# Tuning a minibinder against a DUF1440 protein

The target is a DUF1440 domain-containing protein from Rhodothermales, and the binder is a 71-residue minibinder.

Target sequence: MSSSNPSAHLQPSIWKGALAGLIGGLVGTVVKSQAEPILQNLGERWFPPTHAQKERPGADVQGHPDRMPPSYMAQGATDLVGVTLSRDEKLEAQNAIHWTFGTSAGVAYGVLAEVTDAEVGFGIPAAAALFAATHGTTLPAAGLQASPRDMPTAWWVWEFGSHLVYGLTVDLVRRGVRTALG

Starting binder sequence: DDDDDDDDRATKILIILLLSLAIPGVVFTTVLRILNGGSFEDIAEAVSDFVKRSIEVMVEVVRARRRRRRR

Folding the sequences together gives this model.
Amino acid sequence: MSSSNPSAHLQPSIWKGALAGLIGGLVGTVVKSQAEPILQNLGERWFPPTHAQKERPGADVQGHPDRMPPSYMAQGATDLVGVTLSRDEKLEAQNAIHWTFGTSAGVAYGVLAEVTDAEVGFGIPAAAALFAATHGTTLPAAGLQASPRDMPTAWWVWEFGSHLVYGLTVDLVRRGVRTALG
Amino acid sequence: DDDDDDDDRATKILIILLLSLAIPGVVFTTVLRILNGGSFEDIAEAVSDFVKRSIEVMVEVVRARRRRRRR
Repeated sequence: MSSSNPSAHLQPSIWKGALAGLIGGLVGTVVKSQAEPILQNLGERWFPPTHAQKERPGADVQGHPDRMPPSYMAQGATDLVGVTLSRDEKLEAQNAIHWTFGTSAGVAYGVLAEVTDAEVGFGIPAAAALFAATHGTTLPAAGLQASPRDMPTAWWVWEFGSHLVYGLTVDLVRRGVRTALG
Repeated sequence: DDDDDDDDRATKILIILLLSLAIPGVVFTTVLRILNGGSFEDIAEAVSDFVKRSIEVMVEVVRARRRRRRR
């Protein structure tokens, strides 16, 4: 008992935070992938977009998946070396980008939760910040997505909403794994 | 002909792998600047620099592979 210090299990640990965040990010990516089409269907039922709105880059994940930012990112990278991706190749690359981003964002959140108050709000504020940093700023600035100002209300329901689902999932899973790690 | 098709497929795989590795790099760069108290502008600059360097690496890796394969 004297060598067992309970506060040692509560001390920050980059490796335990990273591992818990990795598992959280994996599960969060799965859950987000399942929630996103449901949220799109719901959002478009309540806030129907116009045809022109759905043609915008990033505005229709189910109808124009090859116009989502990861698909444009992959084609842009291969254009630099003179190679063209087929539609199916773009979607496979998009899936790879989606998984690597979802897992690495989870790792980052797990690390930040160890050494900051980032975990306050069960991942929701962190997810909102992530959305703002990607879909809100960098993706439109890089030409990979239309401006959020031009997006239909439904897009906010499914793109923003799915990020909140992701963030909540990551934090809840991270908390469970981190507790198990001690 | 077959060599050209193999080169295109290998190039696609290499680019996707390098892009997939660059994603964690962007995330890591962002985290480090947040932990150091960086402003939004500091983070954006660091990420932009990392992206530019990643593109240069992607192009050079592809060029180097094409030189080696043609030997």

The site is a mostly helical, largely hydrophobic surface, and the binder's first helix lies along it. One end includes the target's Val81, Val83 and Glu89, the middle holds Ile97, Phe101 and Ser104, and the far end offers Ala108 and Leu112. The binder's second helix adds contacts around the target's Leu80 and Val81.

All structures and binding outcomes here are predictions from modeled complexes, not measurements. Each variant is made from the best design so far, called the baseline.

## 1. L35M

The binder's Leu35, in the first helix, rests against the target's Leu112. Compared with the baseline, the binder carrying L35M shows a large loss of predicted affinity.

The variant cannot be placed reliably on the target, so there are no new contacts to interpret. Flexible methionine may fit less well than branched leucine, but the size of the loss is unexplained. Leu35 stays.

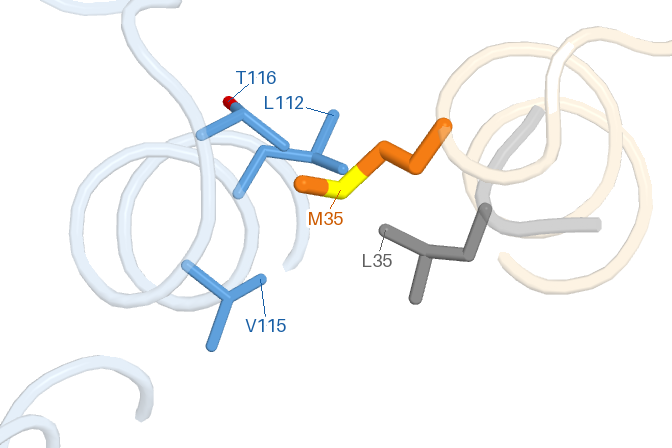
L35M overlaid on the starting design's pose, with the old side chain in gray, the new one in orange and the target's Leu112, Val115 and Thr116 in blue. In every panel, a dashed line is a polar contact in that particular model; some don't hold up in repeat predictions, and the text doesn't count them.

## 2. P24A

Pro24 sits within the binder's first helix and contacts the target's Ser104. With P24A, the modeled association seems to improve.

Ala24 only grazes the target's Thr100 and Ser104, while the binder's Lys12 gains a hydrogen bond to the target backbone at Thr84. Proline interrupts a helix's hydrogen bonding, so a small, helix-friendly replacement probably lets the whole helix settle better. P24A joins the baseline.

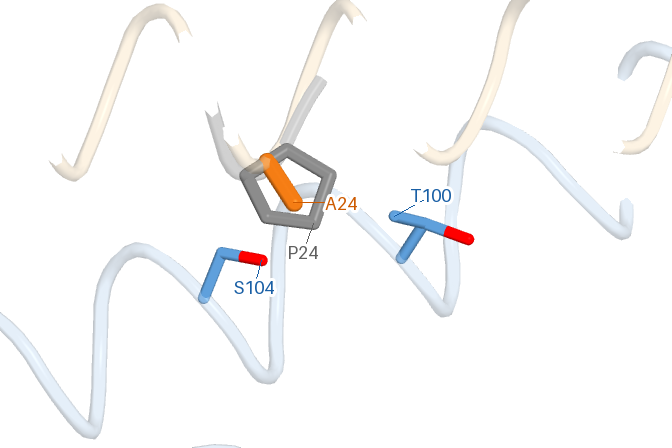
P24A beside the target's Thr100 and Ser104.

## 3. R9Y and V31I

In the first helix, the binder's Arg9 has no lasting target contact, while Val31 meets the target's Ala108 and Leu112. Against the baseline, this variant roughly ties on predicted affinity.

Tyr9 finds no partner either, and Ile31 touches the same residues as valine. The binder's Ile34 and Leu35 lose contact with the target's Leu112. The added bulk appears to reach nothing new, and neither mutation is kept.

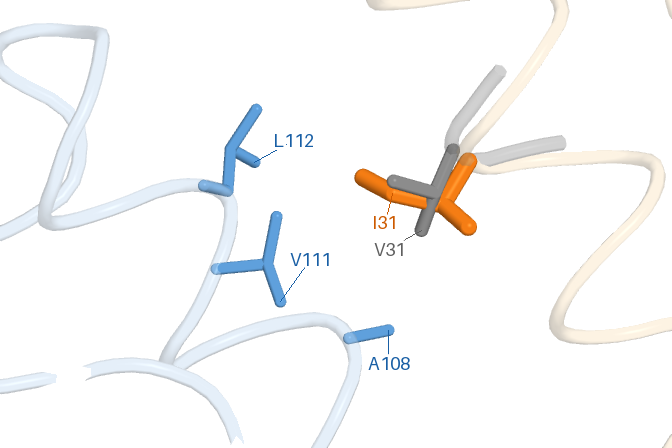
V31I with the target's Ala108, Val111 and Leu112.

## 4. I15F and L35E

The binder's Ile15 nestles among the target's Ala77, Thr78, Val81 and Val83. Farther along the same helix, Leu35 touches the target's Leu112. The model suggests that I15F and L35E together leave affinity lower than before.

Phe15 adds the target's Leu85, but Glu35 only brushes the target's Val115. The binder's second helix gains contacts, while its Lys12, Leu19 and Ile34 lose some. A charge beside a hydrophobic patch could be costly, or the ring could displace the helix. The effects cannot be separated, and both mutations are dropped.

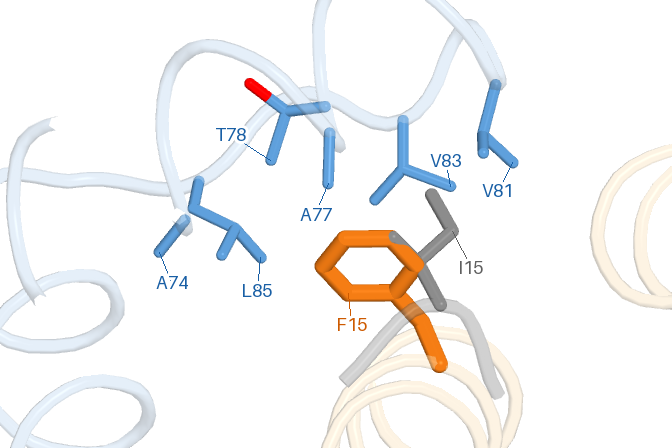
I15F among the target's Ala74, Ala77, Thr78, Val81, Val83 and Leu85.

## 5. T11L

Early in the binder's first helix, Thr11 just reaches the target's Val83. Next to the baseline, the T11L variant is predicted to bind about equally well.

Leu11 makes fuller contact with that valine, but a patch at the interface's edge may be too exposed to add much. Thr11 stays.

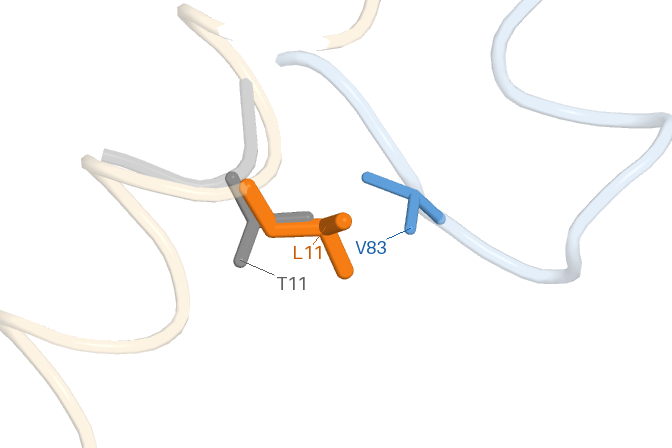
T11L next to the target's Val83.

## 6. I34Y and V62I

The binder's Ile34, in the first helix, leans on the target's Leu112. Val62, in the second, meets the target's Val81. Compared with the baseline, the binder carrying both mutations shows a loss of computed affinity.

Both new residues keep those partners, and the binder's Leu35 gains the target's Val115, so the contacts do not explain the loss. Either larger side chain might fit awkwardly. Neither is kept.

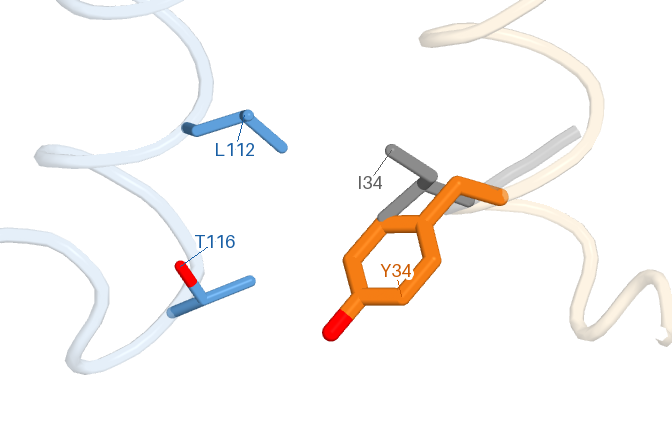
I34Y near the target's Leu112 and Thr116.

## 7. L19I

Leu19, midway along the binder's first helix, touches the target's Met73, Ala74 and Ile97. With L19I, the predicted association seems to hold.

Ile19 trades the target's Met73 for Ala77, which the binder's Ile15 stops touching. This looks like a reshuffling of hydrophobic contact with little net effect. The baseline keeps leucine.

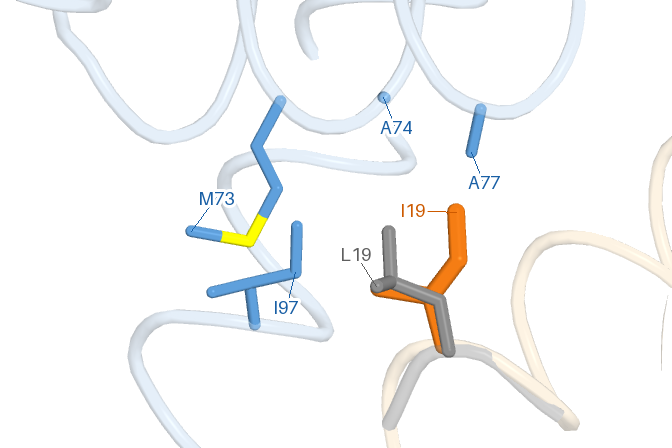
L19I with the target's Met73, Ala74, Ala77 and Ile97.

## 8. A24E

The binder's Ala24 sits lightly against the target's Thr100 and Ser104. Against the baseline, the A24E variant loses on predicted affinity.

Glu24 makes firmer contact with the target's Thr100, but probably at the price of partly burying a charge without a compensating partner. Alanine stays.

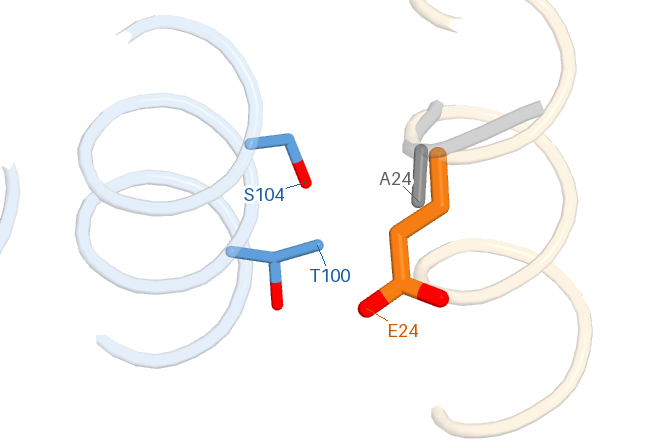
A24E facing the target's Thr100 and Ser104.

## 9. S20L

Ser20, in the binder's first helix, contacts the target's Thr100. The model suggests that S20L leaves affinity higher than before.

Leu20 spans the target's Ala96, Ile97 and Thr100. Elsewhere, the binder's Thr11, Ile16 and Ile55 pick up the target's Val83, Ala74 and Leu80, respectively, while its Met58 leaves the target's Ala77. Leucine likely buries nonpolar surface that small, polar serine cannot cover. S20L is carried forward.

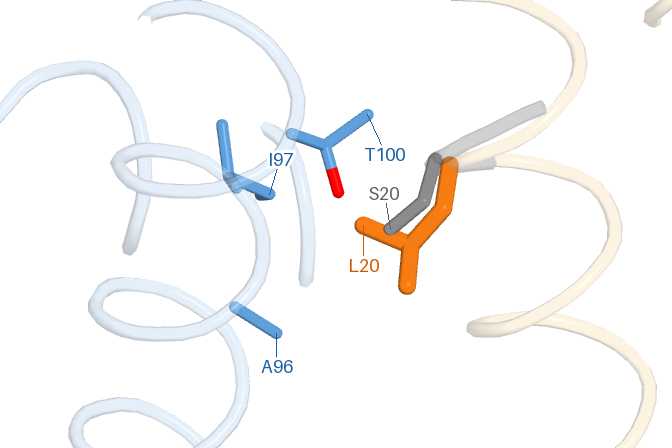
S20L beside the target's Ala96, Ile97 and Thr100.

## 10. L19I beside Leu20

The binder's Leu19 still touches the target's Met73, Ala74 and Ile97, but now has leucine as its neighbor. Next to this baseline, the L19I variant is predicted to bind far worse.

Ile19 exchanges the target's Ala74 for Ala77. The binder's Thr11 and Ile55 lose their newly gained contacts, although its Val31 gains the target's Leu112. Isoleucine branches close to the backbone and may shift the helix in this setting, but these modest changes do not fully explain so large a drop. Leu19 stays.

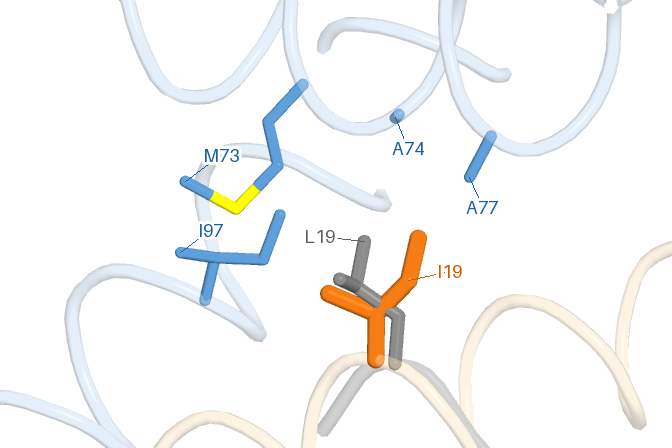
L19I amid the target's Met73, Ala74, Ala77 and Ile97.

## 11. L20A

The binder's Leu20 covers the target's Ala96, Ile97 and Thr100. Compared with the baseline, the binder carrying L20A shows a loss of predicted affinity.

Ala20 reaches only the target's Thr100, as serine did, and the binder's Thr11, Leu19 and Ile55 lose contacts while its Met58 returns to the target's Ala77. Alanine also favors helices, so leucine's advantage probably comes from its hydrophobic reach. Leu20 is retained.

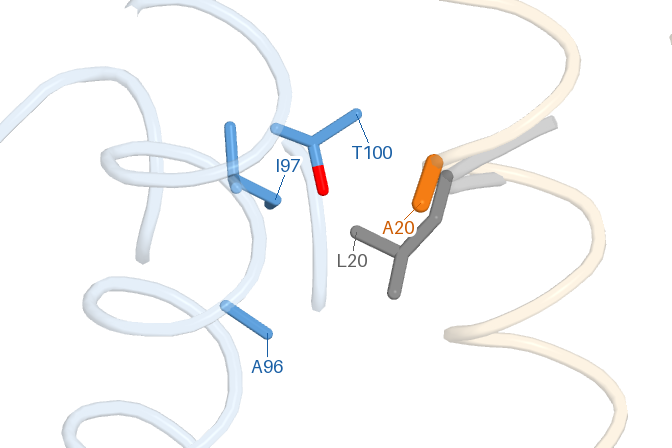
L20A with the target's Ala96, Ile97 and Thr100.

## 12. I15V and V27F

The binder's Ile15 contacts the target's Ala77, Thr78 and Val81. Val27, on the same helix, meets the target's Phe101 and Ser104. With I15V and V27F, the modeled association seems to improve.

Val15 keeps the same partners, while Phe27 extends to the target's Ala105, Ala108 and Leu130 as well. The binder's Val31 and Met58 gain contacts, and its Leu19 and Ile23 shed some. The ring plausibly fills space left by the target's small alanines, but neither mutation is tested alone, so the credit belongs to the pair. Both enter the baseline.

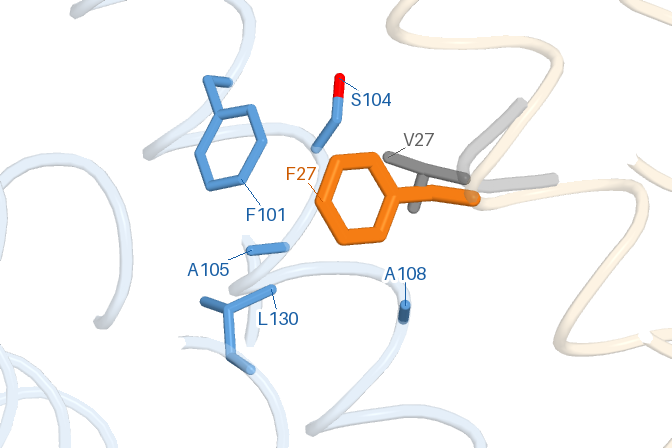
V27F among the target's Phe101, Ser104, Ala105, Ala108 and Leu130.

## 13. I43V

Ile43, in the binder's second helix, makes no sustained contact with the target. Against the baseline, the I43V variant about ties on computed affinity.

Val43 also stays clear, and the binder's Leu35 shifts from the target's Leu112 to Val115. Trimming a side chain outside the interface seems to matter little. The mutation is not kept.

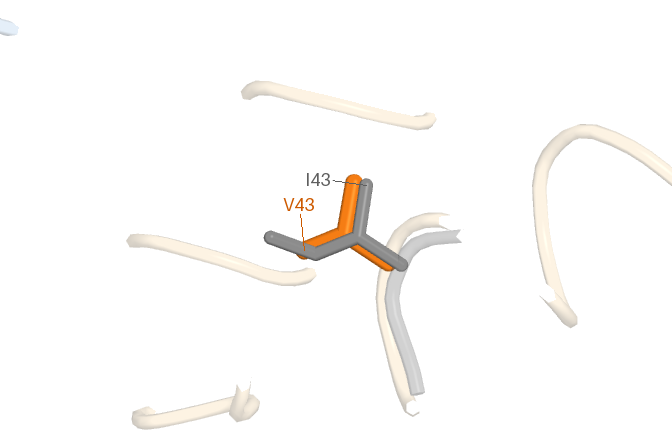
I43V, with no target residue close enough to draw.

## 14. A10E

The binder's Ala10 lies early in the first helix, without a regular partner on the target. The model suggests that A10E leaves affinity about where it was.

Glu10 finds no partner either, and its charge probably stays in water. The baseline is unchanged.

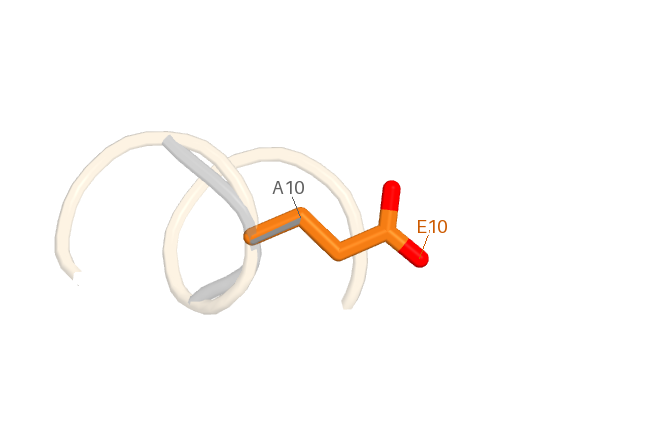
A10E, with no target residue near enough to show.

## 15. L19I alongside Val15 and Phe27

The binder's Leu19 now touches the target's Met73 and Ile97. Next to this baseline, the L19I variant is expected to bind about equally well.

Ile19 swaps the target's Met73 for Ala77, and the binder's Val15 loses the target's Val81. Leu20 is still present in the binder, so it cannot alone explain the drop in variant 10. Perhaps Val15 or Phe27 lets the helix accommodate isoleucine. Leucine stays.

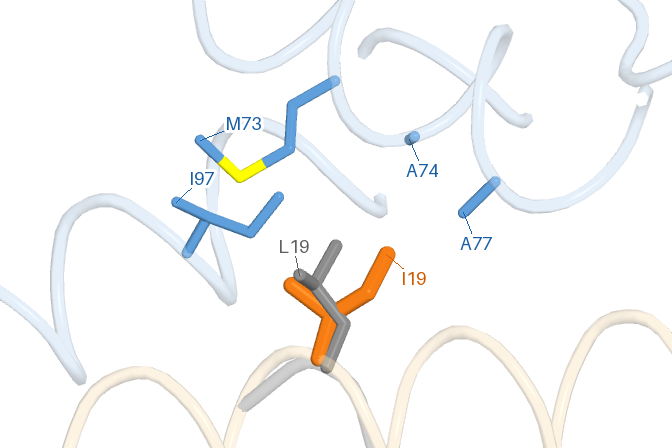
L19I near the target's Met73, Ala74, Ala77 and Ile97.

## 16. D3L

Asp3 belongs to the binder's acidic N-terminal stretch and has no persistent target contact. Compared with the baseline, the binder carrying D3L shows essentially no change in predicted affinity.

Leu3 appears too distant from the target to contribute, and it is not adopted.

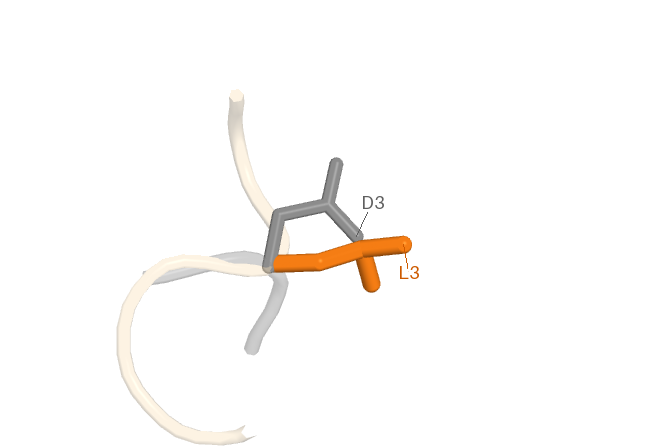
D3L, with no target residue within drawing range.

## The final design

The best design is variant 12, which carries I15V, S20L, P24A and V27F. It is predicted to bind far better than the starting binder, and its interface is modeled with confidence.

Final binder sequence: DDDDDDDDRATKILVILLLLLAIAGVFFTTVLRILNGGSFEDIAEAVSDFVKRSIEVMVEVVRARRRRRRR

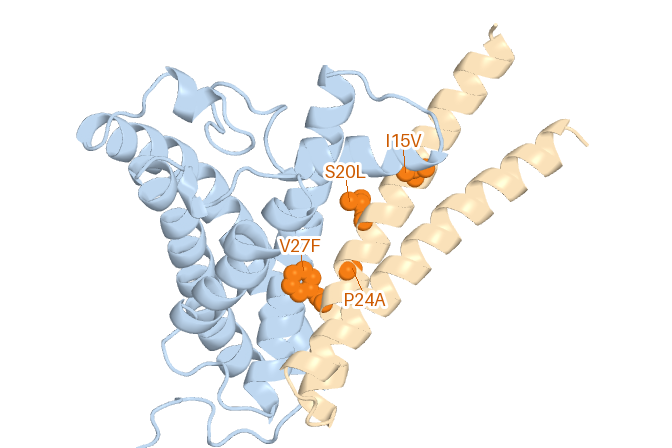
The final complex, with the target in pale blue, the binder in pale orange and side chains that differ from the start as orange spheres.

## What this target wants

The predictions favor a continuous hydrophobic face on the binder's first helix, built from positions 15, 16, 19, 20, 23, 27, 31, 34 and 35. They prefer leucine at 20, reaching the target's Ala96 and Ile97, and small, uncharged alanine at 24. Valine at 15 and phenylalanine at 27 are favored as a pair. Leucine is the safer choice at 19, where isoleucine ranges from neutral to very costly depending on the surrounding sequence.

In the final model, the binder's Lys12 forms a salt bridge with the target's Glu89 and a hydrogen bond to its Thr84 backbone. The binder's Ile55, Met58 and Val62 add hydrophobic support from the second helix, and its Arg66 hydrogen-bonds to the target backbone at Val81.

The substitutions tried at binder positions 3, 10, 11 and 43 make little predicted difference. The models argue against proline or glutamate at 24, small residues at 20 and methionine at 35, as well as the combinations I15F with L35E and I34Y with V62I.